# Mutations at the interface between a helical minibinder and an Hpt domain

A histidine, the kind of residue through which Hpt domains relay phosphate, marked one edge of the binding site on the target, an Hpt domain-containing protein from Eubacteriales. An 81-residue minibinder laid two helices across this site.

Target sequence: MNIKDVYTELGEDTELVLARFGGNASLLERFVRKFEDDPTYGNLMKSLEDKDYPEIERGAHTLKGVAANLGLNRLSKAAAAIVGAVREDKIDKIPEFSEAMSAEYGNVMKCIAGLDTSV

Starting binder sequence: NEEEEENEEVELTILETLRLFRSFFREVKRYYREVREYYRRNGGSEELRRKLRNLRTLLRNLKREIRELERELEELQERQQ

The two are predicted to dock like this:
């Protein structure tokens, strides 16, 4: 599976994402591989477990930004929902939004792992 | 102590994400310069102008993220003194 297939499988507009990167698929792939090792999601999940709402907001806002710049729009929107919930004091919504974010993050990681199985 | 260890973990997370964005910025800037040099040598096309515009927008977005992360890091370090 190549990087274009990754974005298509994730339900993104692959050509629009590539255009953002000047049509450079290699550049996009290198960033996606670096994102795989980024600790933001892990730290965010810890803050959600600890119910540390200031840190939840910070971590979710960071994940929103990282994902948005990579064209991972579904993940970015899921993180943004958590930011909004904290800012609007809708704490009761956070478990639902966290579950949605975790599902999308899992989809992203599964698709990225597919890059290594390109034969 | 636990609080100090947790703050160190958050600080390391911010630093790693900052390293990611700085690396990303450098690579995009290098590619932007390559496209711009090609454009200058070979004359402009609508495709090349679009590529340059998109890459400039990406660079601005990355710089904004870097500045935001730097601010977050500074705030965290100030809380620790």
């Amino acid at each position: 599976m190549n990087i274009k297939d990754v974005y298509t499988e994730l339900g993104e507009d692959t050509e629009l994402v590539l255009a953002r990167f000047g049509g450079n698929a290699s550049l996009l792939e290198r960033f996606v591989r670096k994102f795989e090792d980024d600790p933001t999601y892990g730290n965010l999940m810890k803050s959600l477990e600890d119910k540390d709402y200031p840190e939840i907001e910070r971590g979710a806002h960071t994940l929103k930004g990282v994902a948005a710049n990579l064209g991972l729009n579904r993940l970015s929107k899921a993180a943004a929902a958590i930011v909004g919930a904290v800012r609007e004091d809708k704490i009761d919504k956070i478990p639902e939004f966290s579950e949605a974010m975790s599902a999308e993050y899992g989809n992203v990681m599964k698709c990225i792992a597919g890059l290594d199985t390109s034969v | 102590n636990e609080e100090e260890e947790e703050n160190e973990e958050v600080e390391l997370t911010i630093l790693e994400t900052l390293r990611l964005f700085r690396s990303f910025f450098r690579e995009v800037k290098r590619y932007y310069r390559e496209v711009r040099e090609y454009y200058r040598r070979n004359g402009g096309s609508e495709e090349l102008r679009r590529k340059l515009r998109n890459l400039r927008t990406l660079l601005r977005n990355l710089k904004r993220e870097i500045r935001e992360l730097e601010r977050e890091l500074e705030e965290l370090q100030e809380r620790q003194q």

All structures and changes in binding came from computation, not experiment. Each mutant was made from, and compared with, the best design up to that point, called the template.

## The first helix near target F31 and N43

F24Y, in the binder's first helix, caused a large predicted loss. The phenylalanine had rested against target F31 and L70. Tyrosine stayed against F31 and hydrogen-bonded to its backbone, but touched target K34 in place of L70. Accommodating the hydroxyl probably drew the ring out of its hydrophobic seat.

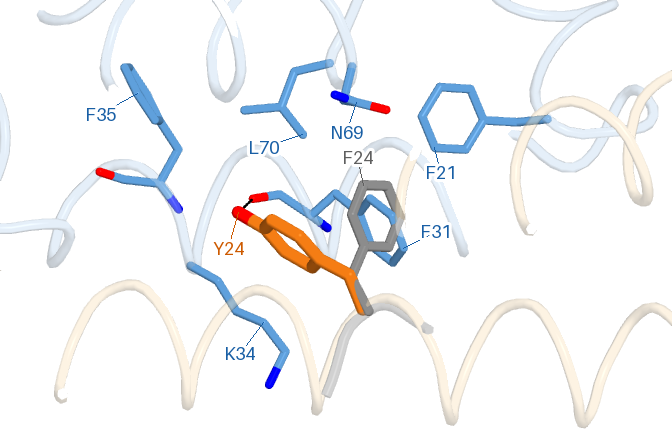
F24Y beside target F31, K34 and L70, with the old side chain in gray, the new one in orange and target residues in blue. Dashes in these pictures mark polar contacts in a single prediction; the description keeps to bonds found in a majority of the models.

With E9R, earlier in the same helix, predicted affinity rose. The glutamate had only grazed target N43 and K46, whereas arginine hydrogen-bonded to N43 and lay against K46. Its longer reach and hydrogen-bond donors apparently outweighed the nearby positive charge. This mutant became the template.

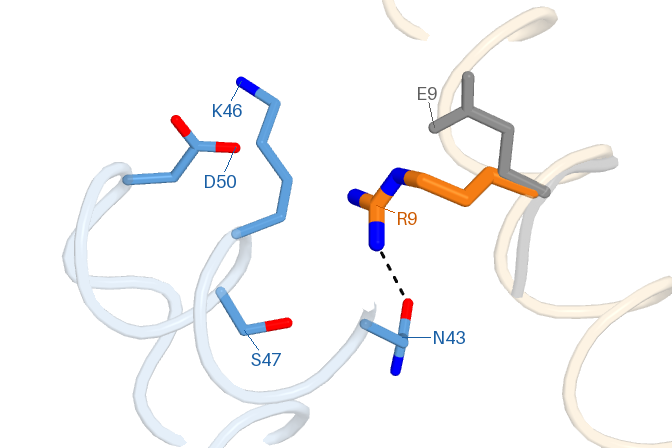
E9R beside target N43 and K46.

## The edges of both helices

V28T in the first helix, with N61D and E72D in the second, gave a predicted gain. Binder N61 had scarcely reached target N69, but D61 formed a salt bridge with target R20, which binder L58 now also touched. D72 kept the salt bridge to target R58, T28 made less contact with target F31, and binder E68 lost its hydrogen bond to target H61. The new charge pair was a plausible cause, although no mutation was tested alone. All three were carried forward.

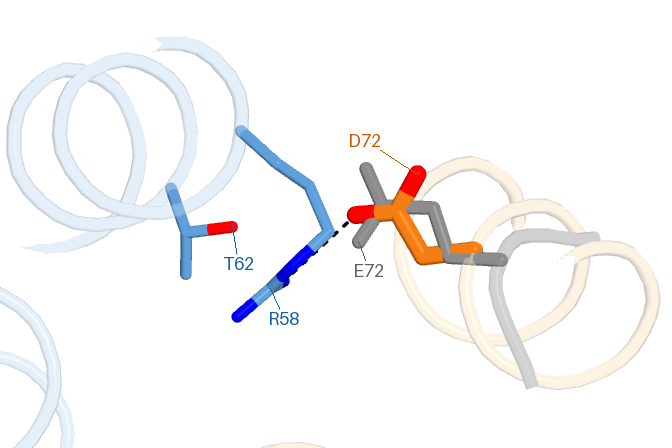
E72D beside target R58 and T62.

E6K, V10I and T13V, near the binder's N-terminus, left predicted affinity about the same. E6 had sat near the like charges of target D50 and D52, and lysine formed a salt bridge with D52. I10 still met target E55, and V13 still met target P39 and N43, but binder R9 lost contact with target K46. The template was retained.

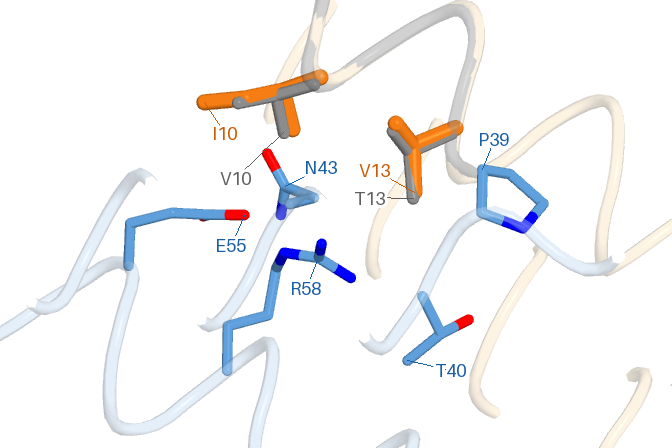
T13V and V10I beside target P39, N43 and E55.

K51R, in the second helix, came out level in the prediction and was not adopted. Arginine stayed against target G22 without the lysine's hydrogen bond to that backbone, suggesting that the bond contributed little.

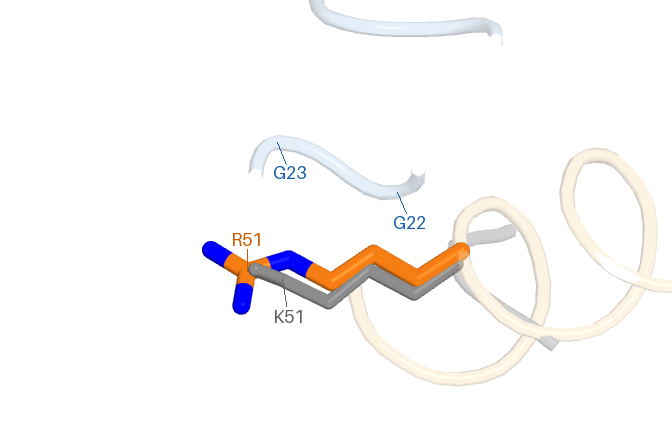
K51R beside target G22 and G23.

V10I alone made no appreciable difference to predicted affinity. Either side chain leaned on target E55, and the extra carbon found no new partner.

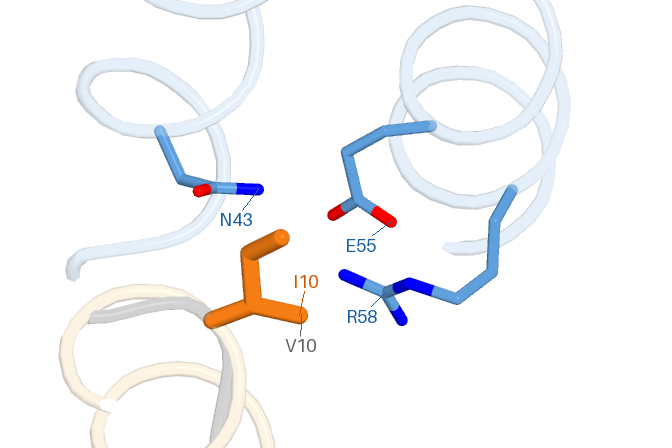
V10I beside target N43, E55 and R58.

## The central face and its flanks

Predicted affinity fell steeply with T17W, midway along the first helix. Threonine had hydrogen-bonded to target D38 and T40. Tryptophan gave up those bonds and lay against target T40, T62, L63 and V66, while binder R9 lost its hold on target N43 and K46. The bulky ring may have displaced the helix as well as removing polar interactions.

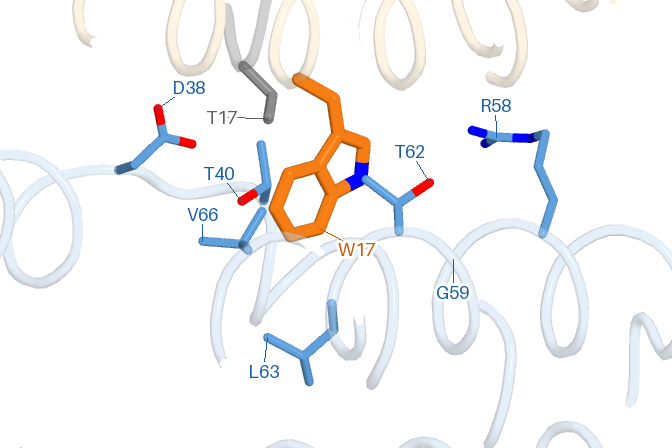
T17W among target D38, T40, T62, L63 and V66.

Together, V10I, T13V and L15T in the first helix produced neither a predicted gain nor a loss. Positions 10 and 13 kept their partners, and position 15 had no consistent target contact with either side chain. Binder R9 now lay close to the like charge of target K46.

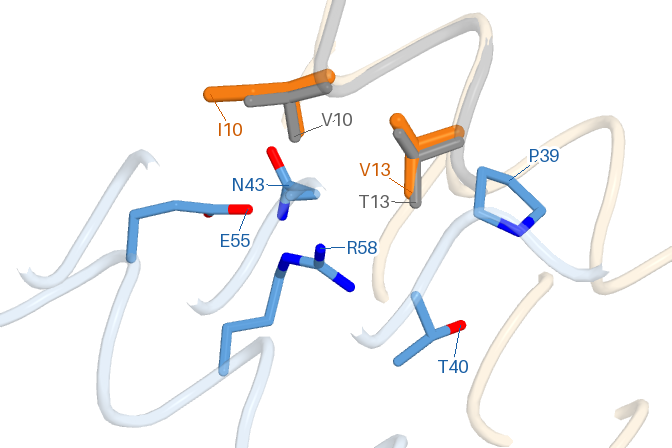
T13V and V10I near target P39, N43 and E55.

The second-helix mutant L55I, D61E and E65Q roughly tied with the template in the prediction. I55 kept target G22 but lost target F21, and E61 no longer formed the salt bridge to target R20. Meanwhile, binder Q65 gained a hydrogen bond to the backbone of target V66, and binder E68 regained its bond to target H61. These changes may have offset one another, and none was kept.

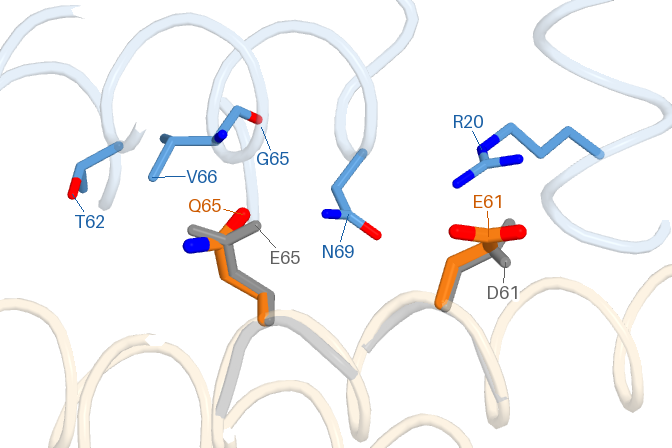
E65Q and D61E beside target R20, G65, V66 and N69.

R9H, V10P and T17Y, all in the first helix, came out behind in the prediction. H9 lost the arginine's contacts, and P10 hardly reached target E55. Y17 exchanged the hydrogen bonds to target D38 and T40 for one to N43, while binder T13 lost target P39 and N43. Proline can also distort a helix, so any of the three mutations could have contributed.

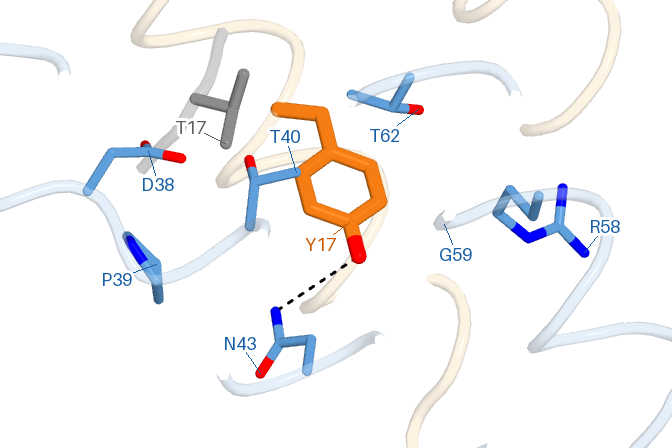
T17Y among target T40, N43, R58 and T62.

T17R on its own brought a predicted loss. Arginine hydrogen-bonded to target T62 instead of D38 and T40, and binder R9 again parted from target N43 and K46. Taken with the tryptophan and tyrosine mutants, this suggested that position 17 needed a short side chain and that hydrogen-bonding ability alone was not enough.

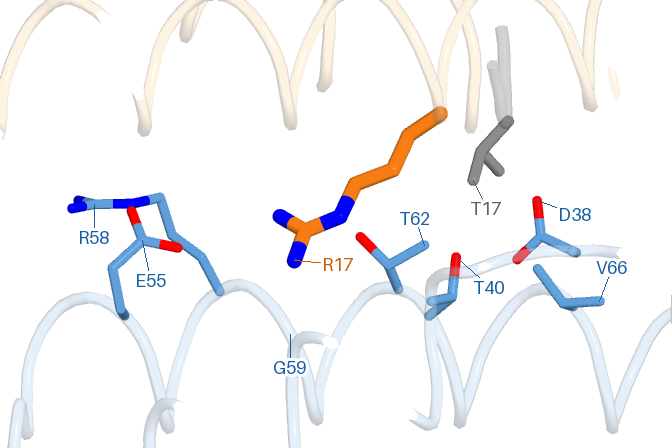
T17R among target D38, T40 and T62.

## Around target H61 and the acidic rim

S23Q and T28W in the first helix, with E65W in the second, lowered predicted affinity. Where T28 had made only glancing contact, W28 reached target F21, N24, L27 and L28. W65 spread from target G65 onto T62, V66 and N69. However, Q23 lost the serine's hydrogen bond to target K34, and binder T17 and L20 no longer nestled against target D38. The added bulk may have disturbed the central fit, although no single mutation could be blamed.

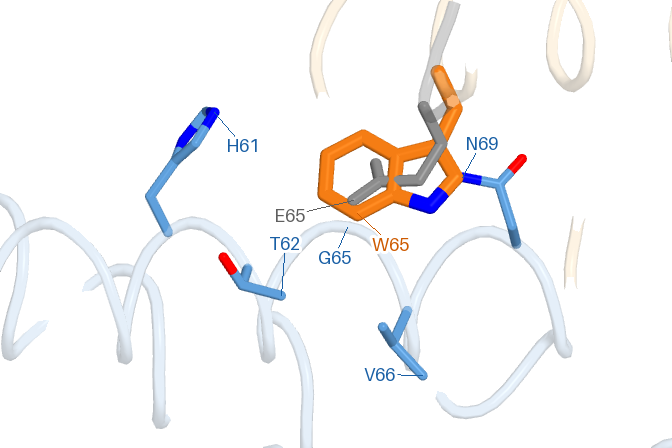
E65W beside target T62, G65, V66 and N69.

Predicted affinity held steady when V10I was combined with E68S and E74R, late in the second helix. Position 10 still touched target E55, position 68 only brushed target H61 before and after, and position 74 remained without a stable partner.

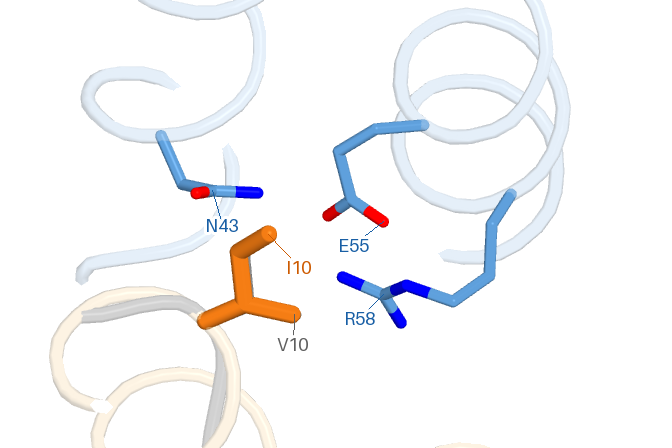
V10I near target E55 and R58.

E6K alone, early in the first helix, was neutral in the prediction. A salt bridge to target D52 replaced the like-charge approach to D50 and D52. The contacts did not explain the lack of benefit, though charge pairs exposed to water often contribute little.

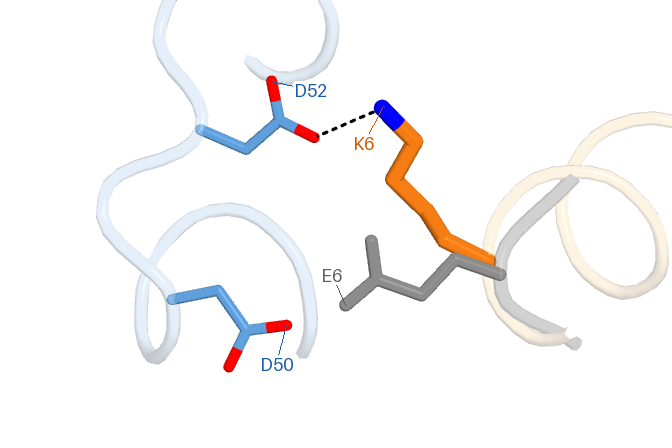
E6K beside target D50 and D52.

E65S, in the second helix, left predicted affinity essentially unchanged. Serine traded contact with target G65 for a hydrogen bond to N69, and binder E68 bonded to target H61. Elsewhere, binder K51 lost its hydrogen bond to target G22 and binder L58 lost target R20, perhaps balancing the gains. The template stayed as it was.

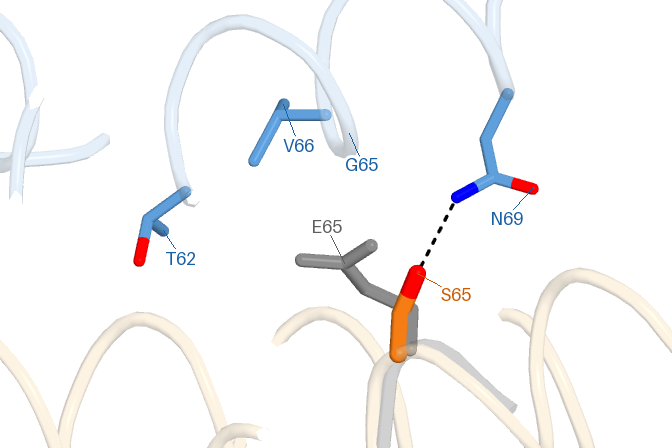
E65S beside target G65 and N69.

A predicted loss followed V10L and E16W in the first helix with E65R in the second. L10 kept target E55, and W16 extended from target P39 onto D37 and D38, hydrogen-bonding to the D37 backbone. R65 stayed on target G65 and added hydrogen bonds to target H61. Binder T17, however, no longer fitted snugly against target D38. Crowding by the neighboring tryptophan was one possible cause, but that mutation was not isolated.

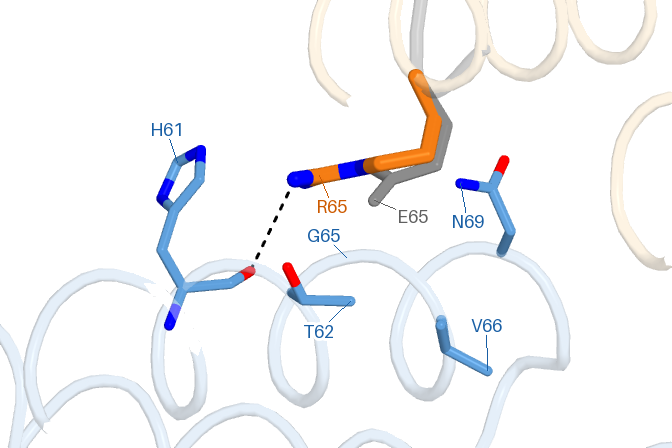
E65R beside target H61 and G65.

## The whole interface

The best design carried E9R, V28T, N61D and E72D. It came out far ahead of the starting binder in the prediction, and its interface was modelled with confidence.

Final binder sequence: NEEEEENERVELTILETLRLFRSFFRETKRYYREVREYYRRNGGSEELRRKLRNLRTLLRDLKREIRELERDLEELQERQQ

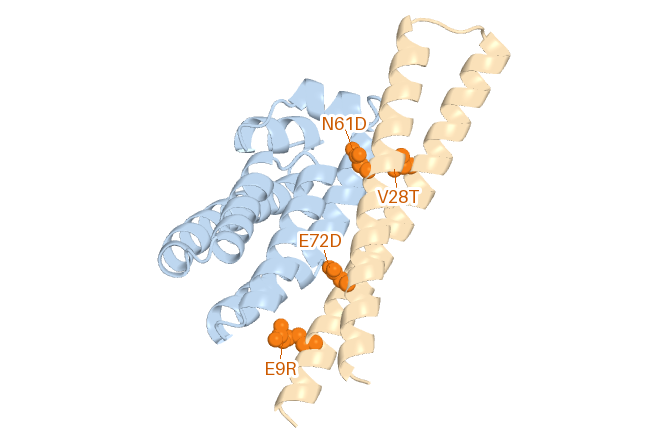
The final complex, with the target in pale blue, the binder in pale orange and the side chains changed by E9R, V28T, N61D and E72D as orange spheres.

On the binder's first helix, the predictions favored phenylalanine at position 24 against target F31 and L70, a small hydroxyl-bearing residue at 17 for target D38 and T40, and arginine at 9 reaching target N43. On the second, they favored aspartates at 61 and 72 facing target R20 and R58, as a set with threonine at 28. Binder F21, on target V66 and N69, and binder E27, paired with target R30 and K34, also formed part of the interface but were never varied.

The predictions tolerated E6K, V10I, K51R and E65S without rewarding them. They argued against tyrosine at 24, large side chains at 17 and, less directly, combinations that placed tryptophans around the center. Overall, they favored preserving the close fit around target F31, D38 and T40 over adding contacts at its expense.